Researcher: The target is a bacterial HIT domain-containing protein.

Target sequence: MTCIFCQILARELPGEILYEDEDLGVIRDVNPEAPVHLLIIPKRHFDSMNSLDEKTAQIAAKMFLAAKKMAEAHGIQSGYKVLINNGMGAGQQVRHLHMHLMGGWERRQGRR

Starting antibody Fv, numbered sequentially along each chain: VH: QVQLQQSGPELEKPGASVKISCKASGYTFTGYYINWVKQSHGKSLEWIGLIDPKNGATSYNQKFRGKATLTVDKSSSTAYMDLLSLTSEDSAVYFCAREDKTEHNFDYWGSGTPVTVSS VL: DIELTQSPAIMSASPGEKVTMTCSASSSVYAVHWYQQKSGTSPKRWIYDTSNLASGVPGRFSGSGSGNSYSLTISSVEAEDDATYYCQQSVFYPLTFGSGTKVEIK

Folding the sequences together gives this model.
């Protein structure tokens, strides 16, 4: 499997998996853009949202619930962003559907 | 059995446009990406972009945005690349290649289309 | 963009020799693919996902590596191995190729 996220979630590459269930895993972004920056990643490979269909779309609901859970676990429940860069033209660099969970700016107080 | 047959050599003047075709056979056309690759002088390979024939979605190398446009015709199982505003730097052999949507390697390549831009 | 640097650019070998060529990435890519191209022909998939031989590829070929360093080895070259070998990464956009290693068989 050429995909880095598939390999990490299959334990073929090293990576700290912060949360995992039957359908998805959560890891830290190695180039964080926020004090808390996590990636919520389906275990099943989808290149992007364009690969979803009616049979597989419920993974999106699970990703949203995982984002809520992880925001609480990391103390950012009062304010966080979720973002999917869908397609290369929108800044997607890794060819596997993933959701960015970002927050924690308020905890630093002075970053404006 | 899988084949990607490309259109023949092109000789064009600077400023012209050319449309290269890549006809797929022996597999389900919408099941794989079609990539386009430029090879200059039998040396370096440059990725131009890809298209998903299922829905027409494209990804372009930024270097080729505005130069190349990728399209497909599902009814004829044919992918196309338009090259615009040709210059001598566009003289190369252009390949199409099939890519598995999950393994992301190019398992079959087209025959190549030489494009020569005269001065 | 991830730059792939192949070394050497050109090598010469006699039949029966072991040859190894390298593909170095400017940042970790986690897997590479290798394509063989003979003069005047299209590239062919040769090794994919770092170490898997494509169908019909002789067992004398092998691929290895991880992170930012990968190699293709031919354990005992034959005349038919005279070609240029390109590595590729397709993990990150944009997809990129190495500059190639030309193998000349004496």
């Amino acid at each position: 499997m050429t995909c880095i996220f598939c390999q990490i979630l299959a334990r073929e590459l090293p990576g700290e998996i912060l949360y995992e269930d039957e359908d998805l895993g959560v890891i830290r972004d190695v180039n964080p853009e926020a004090p808390v920056h996590l990636l919520i990643i389906p275990k099943r490979h989808f290149d992007s949202m364009n690969s979803l269909d009616e049979k597989t779309a419920q993974i999106a609901a699970k990703m949203f619930l995982a984002a809520k859970k992880m925001a609480e676990a990391h103390g950012i429940q009062s304010g966080y962003k979720v973002l999917i860069n869908n397609g290369m033209g929108a800044g997607q660099q890794v060819r596997h559907l993933h959701m960015h969970l970002m927050g924690g700016w308020e905890r630093r107080q002075g970053r404006r | 059995q899988v084949q990607l047959q490309q259109s023949g050599p092109e000789l064009e003047k600077p400023g012209a446009s050319v449309k290269i075709s890549c006809k797929a056979s022996g597999y389900t056309f919408t099941g794989y990406y079609i990539n386009w690759v430029k090879q200059s002088h039998g040396k370096s390979l440059e990725w131009i972009g890809l298209i998903d024939p299922k829905n027409g979605a494209t990804s372009y190398n930024q270097k080729f945005r505005g130069k190349a446009t990728l399209t497909v015709d599902k009814s004829s199982s044919t992918a196309y690349m338009d090259l615009l505003s040709l210059t001598s730097e566009d003289s190369a052999v252009y390949f199409c290649a099939r890519e598995d949507k999950t393994e992301h390697n190019f398992d079959y390549w087209g025959s190549g289309t030489p494009v020569t831009v005269s001065s | 963009d991830i730059e792939l640097t192949q070394s050497p650019a050109i090598m010469s070998a006699s039949p029966g020799e072991k040859v190894t060529m390298t593909c170095s990435a400017s940042s970790s890519v986690y897997a590479v693919h290798w394509y063989q191209q003979k003069s005047g022909t299209s590239p062919k998939r040769w090794i994919y996902d770092t170490s898997n031989l494509a169908s019909g590829v002789p067992g004398r070929f092998s691929g290895s590596g991880s992170g930012n360093s990968y190699s293709l080895t031919i354990s005992s070259v034959e005349a038919e191995d005279d070609a240029t070998y390109y590595c590729q990464q397709s993990v990150f956009y944009p997809l990129t190729f190495g500059s190639g290693t030309k193998v000349e068989i004496k």

All structures and binding effects here are computed and would need confirming by experiment.

The first candidate is light-chain Tyr30→Glu + Tyr93→Glu. Tyr30, in CDR-L1, rests on the target's Ile4 and Leu13. Tyr93, in CDR-L3, lies against its Met88, Gln93 and Arg95, hydrogen-bonding to the last two. What happens?

Modeller: Predicted binding is reduced, and the antibody cannot be placed reliably. Glutamate might seem a match for Arg95, but both rings cover greasy surface, which a charged group probably suits poorly.

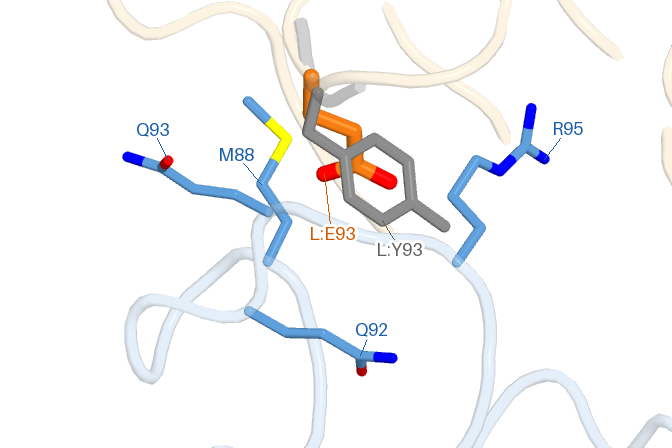
Light-chain Tyr93→Glu, overlaid on the earlier pose, with the old side chain gray, the new one orange and target Met88, Gln92, Gln93 and Arg95 blue. Throughout, dashed lines are the polar contacts of just the one model drawn; the text counts only contacts that most of the models share.

Researcher: What about heavy-chain Tyr32→Leu + Lys54→Gly, in CDR-H1 and CDR-H2? Neither original residue touches the target consistently.

Modeller: The candidate ranks far worse, with no dependable binding geometry. Contacts do not explain this; the mutations may disturb the loops' shapes.

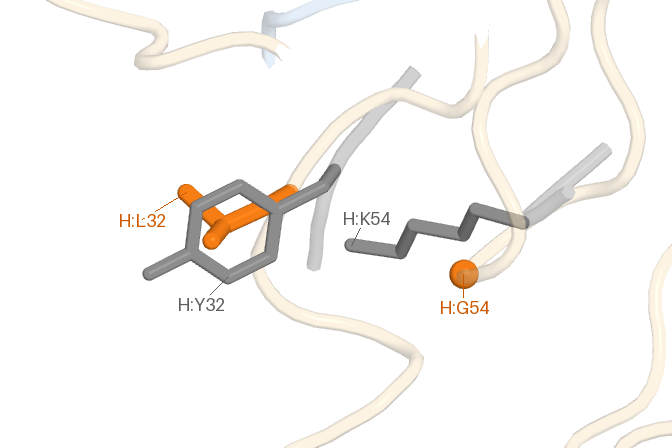
Heavy-chain Tyr32→Leu + Lys54→Gly, with no target residue near enough to draw.

Researcher: Next is heavy-chain His104→Trp + light-chain Val91→Ile. His104, in CDR-H3, hydrogen-bonds to target Asp47 and meets Thr2 and Arg95. Val91 touches target Thr2 and Ile4.

Modeller: This is predicted to be deleterious, and the placement becomes uncertain. Both replacements are larger, so they may crowd the site, and tryptophan may not reproduce histidine's bond to Asp47.

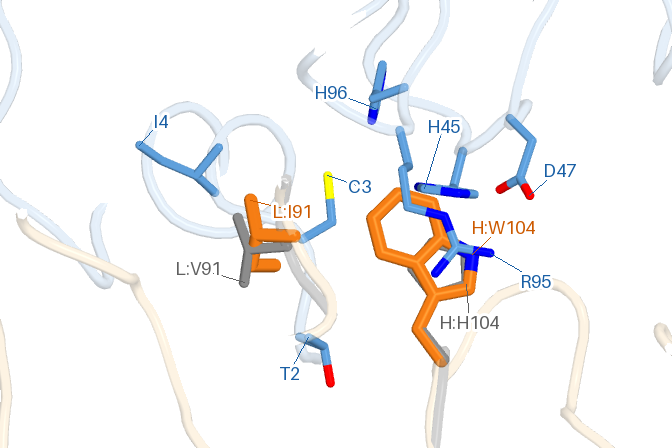
Heavy-chain His104→Trp + light-chain Val91→Ile, overlaid on the earlier pose near target Thr2, Ile4, Asp47 and Arg95.

Researcher: And light-chain Tyr30→Thr + Leu95→Ile? Tyr30 covers target Ile4 and Leu13, while Leu95 leans on target Arg95.

Modeller: The modelled interface improves, making this the incumbent. Thr30 hydrogen-bonds to the target's Thr2 backbone and sits against helical Ile4 and Gln7, while Ile95 only grazes Arg95. Light-chain Asp49 gains a hydrogen bond to Thr2, and light-chain His33 loses contact with it. Threonine's compact, partly polar side chain plausibly fits the target's N-terminus, though the mutations' contributions cannot be separated.

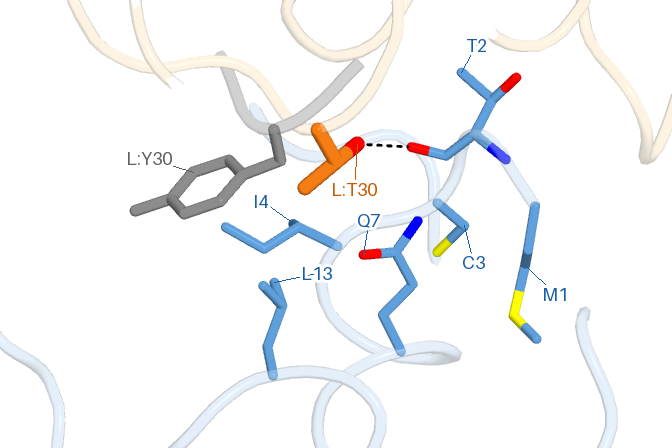
Light-chain Tyr30→Thr beside target Thr2, Ile4, Gln7 and Leu13.

Researcher: How does heavy-chain Tyr33→Ile + light-chain Asp49→Lys fare? Tyr33 lies against target Asp47 and hydrogen-bonds to it. Asp49, in CDR-L2, bonds to target Met1 and Thr2.

Modeller: Predicted binding is sharply reduced, and no trustworthy arrangement emerges. Isoleucine has no hydroxyl to offer Asp47, and lysine cannot accept hydrogen bonds as aspartate does. Either loss could be responsible.

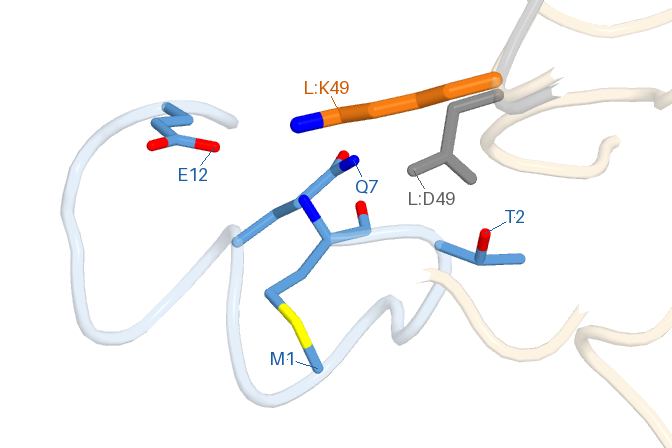
Light-chain Asp49→Lys near target Met1, Thr2, Gln7 and Glu12.

Researcher: Consider heavy-chain Ala57→Asn + Glu99→Gln. Ala57 just brushes target Asn50, and Glu99, in CDR-H3, forms a salt bridge with target Arg95.

Modeller: It ranks far below the incumbent, and its position on the target is unresolved. Glutamine keeps glutamate's shape but lacks its charge, so losing the salt bridge is the likely cause.

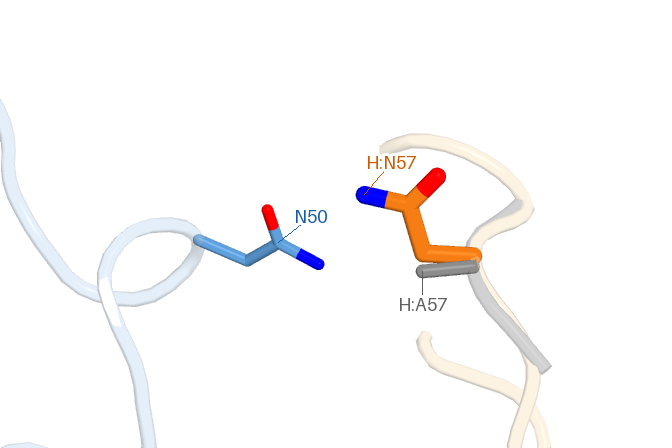
Heavy-chain Ala57→Asn, overlaid on the earlier pose beside target Asn50.

Researcher: What of light-chain Ser90→Thr + Tyr93→Gly? Ser90's backbone hydrogen-bonds to target Arg95. Tyr93 contacts target Met88 and Arg95 and pairs backbone to backbone with Gln93.

Modeller: The pair is predicted to be strongly deleterious, leaving no credible pose. Glycine removes the side chain's packing and may loosen CDR-L3, while threonine's extra methyl could also interfere.

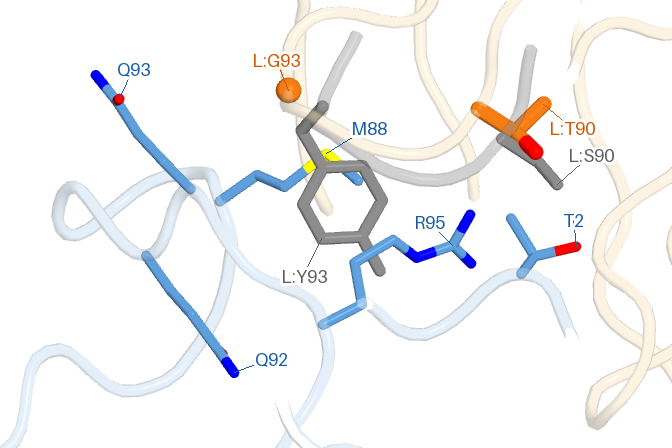
Light-chain Ser90→Thr + Tyr93→Gly near target Thr2, Met88, Gln93 and Arg95.

Researcher: Then comes heavy-chain Tyr32→Ser + light-chain Thr30→Tyr. Tyr32 has no lasting target contact, whereas Thr30 bonds to the target's Thr2 backbone and touches Ile4 and Gln7.

Modeller: The ranking is much worse, and the docking is uncertain. Reverting position 30 gives up threonine's interactions, but the starting antibody accommodates tyrosine there. Both candidates that replace Tyr32 fall steeply, hinting that its ring supports the heavy-chain loops.

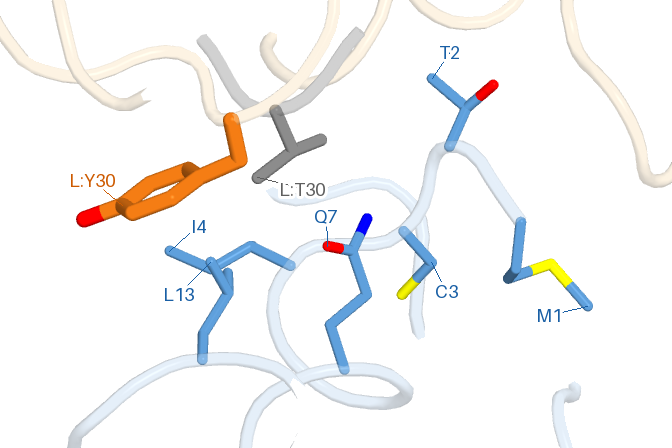
Light-chain Thr30→Tyr beside target Thr2, Ile4, Gln7 and Leu13.

Researcher: What do heavy-chain Asn55→Tyr + Ser59→Asp do? Both are in CDR-H2, where Asn55 skims target Asn50 and Ser59 touches target Met88.

Modeller: Predicted binding is improved, and both mutations carry forward. Tyr55 rests against Asn50, while Asp59 keeps the Met88 contact and adds a hydrogen bond to its backbone. The larger ring probably closes a gap, and a carboxylate suits an exposed backbone NH. Either or both may account for the gain.

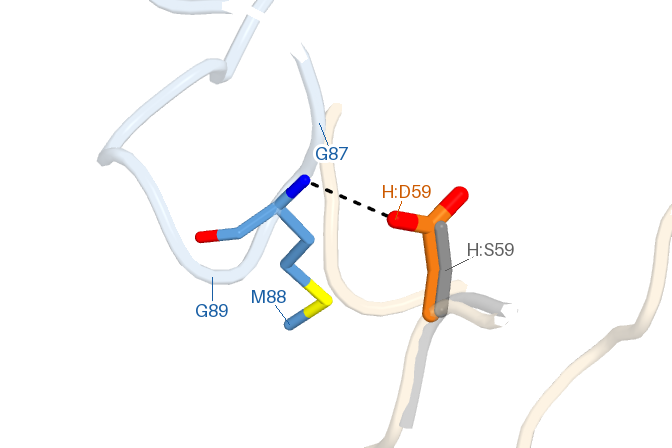
Heavy-chain Ser59→Asp beside target Gly87, Met88 and Gly89.

Researcher: Take light-chain Phe92→Pro + Tyr93→Ile. Phe92 contacts target Ile4 and Val94, and Tyr93 lies along target Met88, Gln93 and Arg95.

Modeller: The modelled interface deteriorates badly, with no reliable placement. Proline removes a hydrophobic ring and restricts the backbone, and isoleucine branches close to it. Together they may distort the stretch that pairs with Gln93.

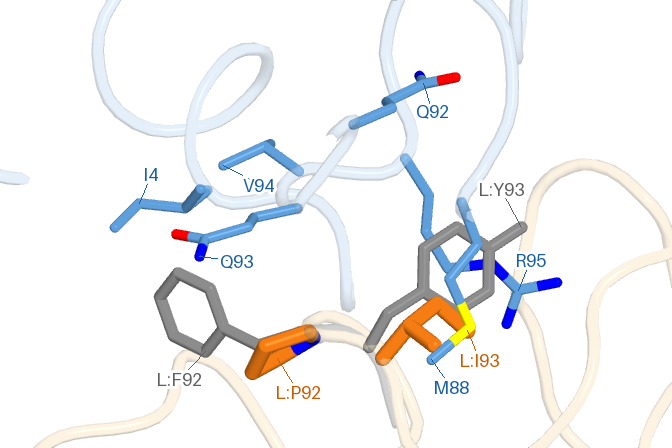
Light-chain Phe92→Pro + Tyr93→Ile, overlaid on the earlier pose near target Ile4, Met88, Gln93, Val94 and Arg95.

Researcher: And light-chain Tyr93→Leu + Pro94→Leu? Both original residues touch target Met88, and Tyr93 also bonds to Gln93 and Arg95.

Modeller: This ranks far worse, and how it would sit is unclear. Hydrophobic character is evidently insufficient. Proline may hold the loop's turn in shape, or leucine's forked end may fit poorly at either position.

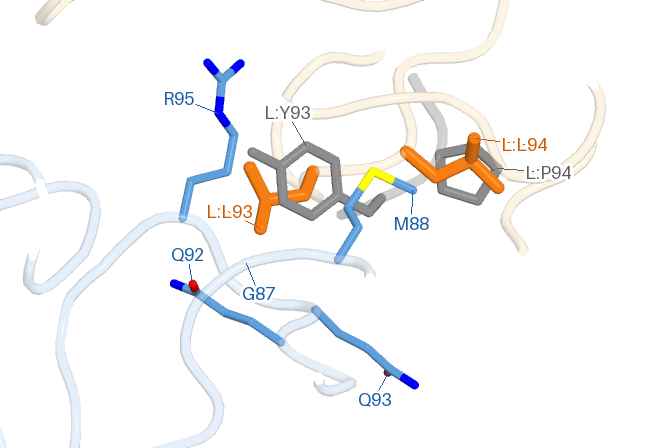
Light-chain Tyr93→Leu + Pro94→Leu near target Met88, Gln93 and Arg95.

Researcher: What about heavy-chain Tyr55→Met + light-chain Tyr93→Met? Tyr55 rests on target Asn50. Tyr93 still contacts target Met88, Gln93 and Arg95, hydrogen-bonding to the latter two.

Modeller: The combination is predicted to be beneficial and becomes the incumbent. Met55 stays against Asn50. Met93 loses the hydrogen bond to Arg95 but retains the packing and the backbone pairing with Gln93. An uncharged, flexible, unbranched chain may follow this surface better than glutamate, glycine, isoleucine or leucine, although every one of these comes with a second mutation.

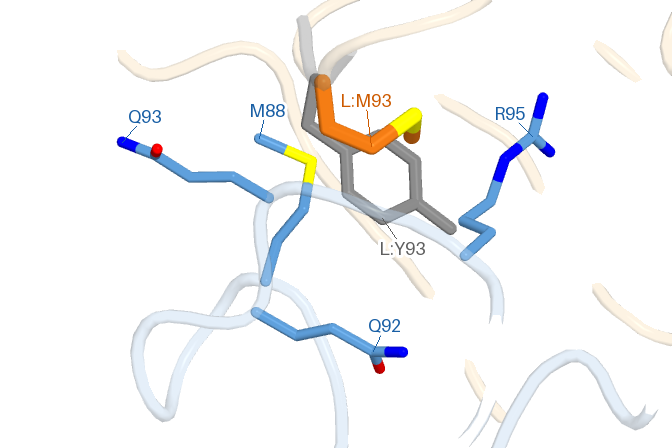
Light-chain Tyr93→Met against target Met88, Gln92, Gln93 and Arg95.

Researcher: Next is heavy-chain Ala57→Asn + light-chain Ser90→Glu. Ala57 is marginally in contact with target Asn50, as Ser90 now is with target Thr2 and Arg95.

Modeller: Predicted binding is essentially unchanged, so the incumbent stays. Glu90 gains a salt bridge with Arg95 and a hydrogen bond to Thr2. However, heavy-chain Glu103 and light-chain Asp49 each lose a hydrogen bond to Thr2, and Asp49 loses its packing on Met1, so gains and losses may cancel. Asn57 only brushes Asn50, and its apparent tolerance points to Glu99→Gln as the earlier problem.

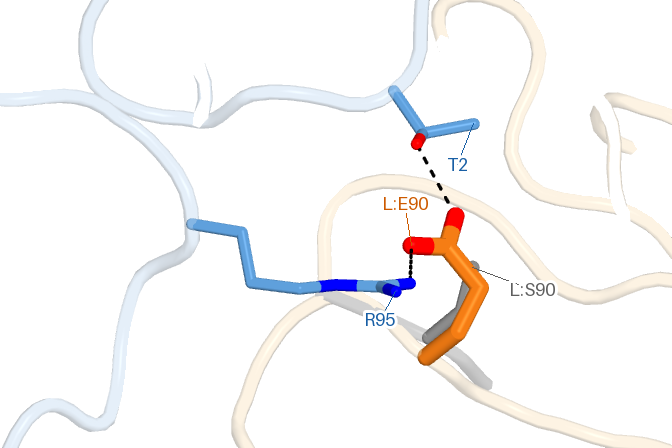
Light-chain Ser90→Glu beside target Thr2 and Arg95.

Researcher: How about heavy-chain His104→Pro + light-chain Val91→Ile? His104 bonds to target Asp47 and lies against Arg95, while Val91 touches target Ile4.

Modeller: The modelled interface deteriorates greatly. Ile91 meets Thr2 and Ile4, but Pro104 touches only Thr2, and heavy-chain Glu103 loses its backbone bond to that residue. Losing histidine's polar ring probably matters, though Ile91 accompanies both histidine replacements and could share the blame.

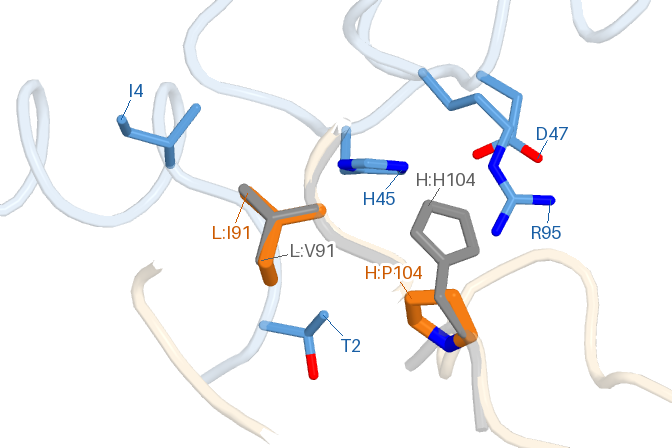
Heavy-chain His104→Pro + light-chain Val91→Ile near target Thr2, Ile4, His45, Asp47 and Arg95.

Researcher: And light-chain Asp49→Arg + Pro94→Ile? Asp49 hydrogen-bonds to the backbone of target Met1 and Thr2, and Pro94 sits against target Met88.

Modeller: Predicted binding is greatly reduced. Arg49 hardly reaches Met1 and Thr2, and Ile94 scarcely meets Met88, although light-chain Met93 picks up target Gln92 and Val94. Like lysine, arginine presumably cannot replace a short hydrogen-bond acceptor, and losing proline may again alter the turn.

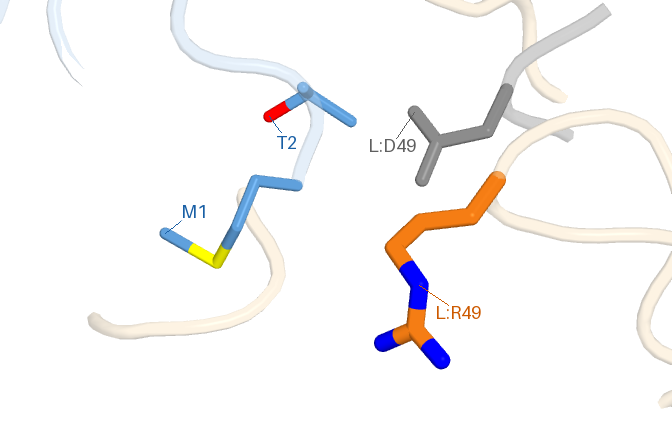
Light-chain Asp49→Arg beside target Met1 and Thr2.

Researcher: Which design is best overall?

Modeller: It carries heavy-chain Asn55→Met + Ser59→Asp and light-chain Tyr30→Thr + Tyr93→Met + Leu95→Ile. It ranks far better than the start, and its interface is predicted with confidence.

Final sequence: VH: QVQLQQSGPELEKPGASVKISCKASGYTFTGYYINWVKQSHGKSLEWIGLIDPKMGATDYNQKFRGKATLTVDKSSSTAYMDLLSLTSEDSAVYFCAREDKTEHNFDYWGSGTPVTVSS VL: DIELTQSPAIMSASPGEKVTMTCSASSSVTAVHWYQQKSGTSPKRWIYDTSNLASGVPGRFSGSGSGNSYSLTISSVEAEDDATYYCQQSVFMPITFGSGTKVEIK

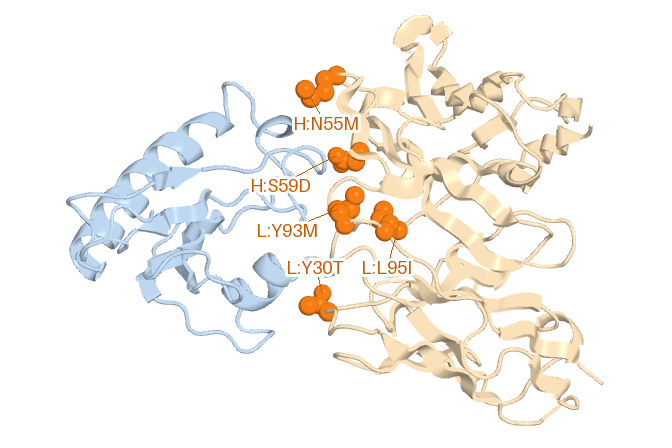
The whole final complex, with the target pale blue, the antibody pale orange and side chains that differ from the start as orange spheres.

Researcher: What does this target want from a binder?

Modeller: The predictions favor an acid at heavy-chain 99 for target Arg95, and hydrogen-bonding rings, heavy-chain Tyr33 and His104, for target Asp47. At the target's N-terminus they favor short polar residues, light-chain Thr30 and Asp49, with light-chain Val91 against Ile4.

Around the target's Met88 and Gln93, the preference is for heavy-chain Asp59 bonding to the backbone, heavy-chain Trp47 and light-chain Pro94 supplying packing, and methionine or tyrosine at light-chain 93. Light-chain Phe92 covers target Val94, and methionine or tyrosine at heavy-chain 55 reaches target Asn50.

The predictions argue against positive charge at light-chain 49, acidic, branched aliphatic or absent side chains at light-chain 93, new prolines in the contact loops, and replacing heavy-chain Tyr32. Because the mutations come in pairs, each single-position preference remains an inference.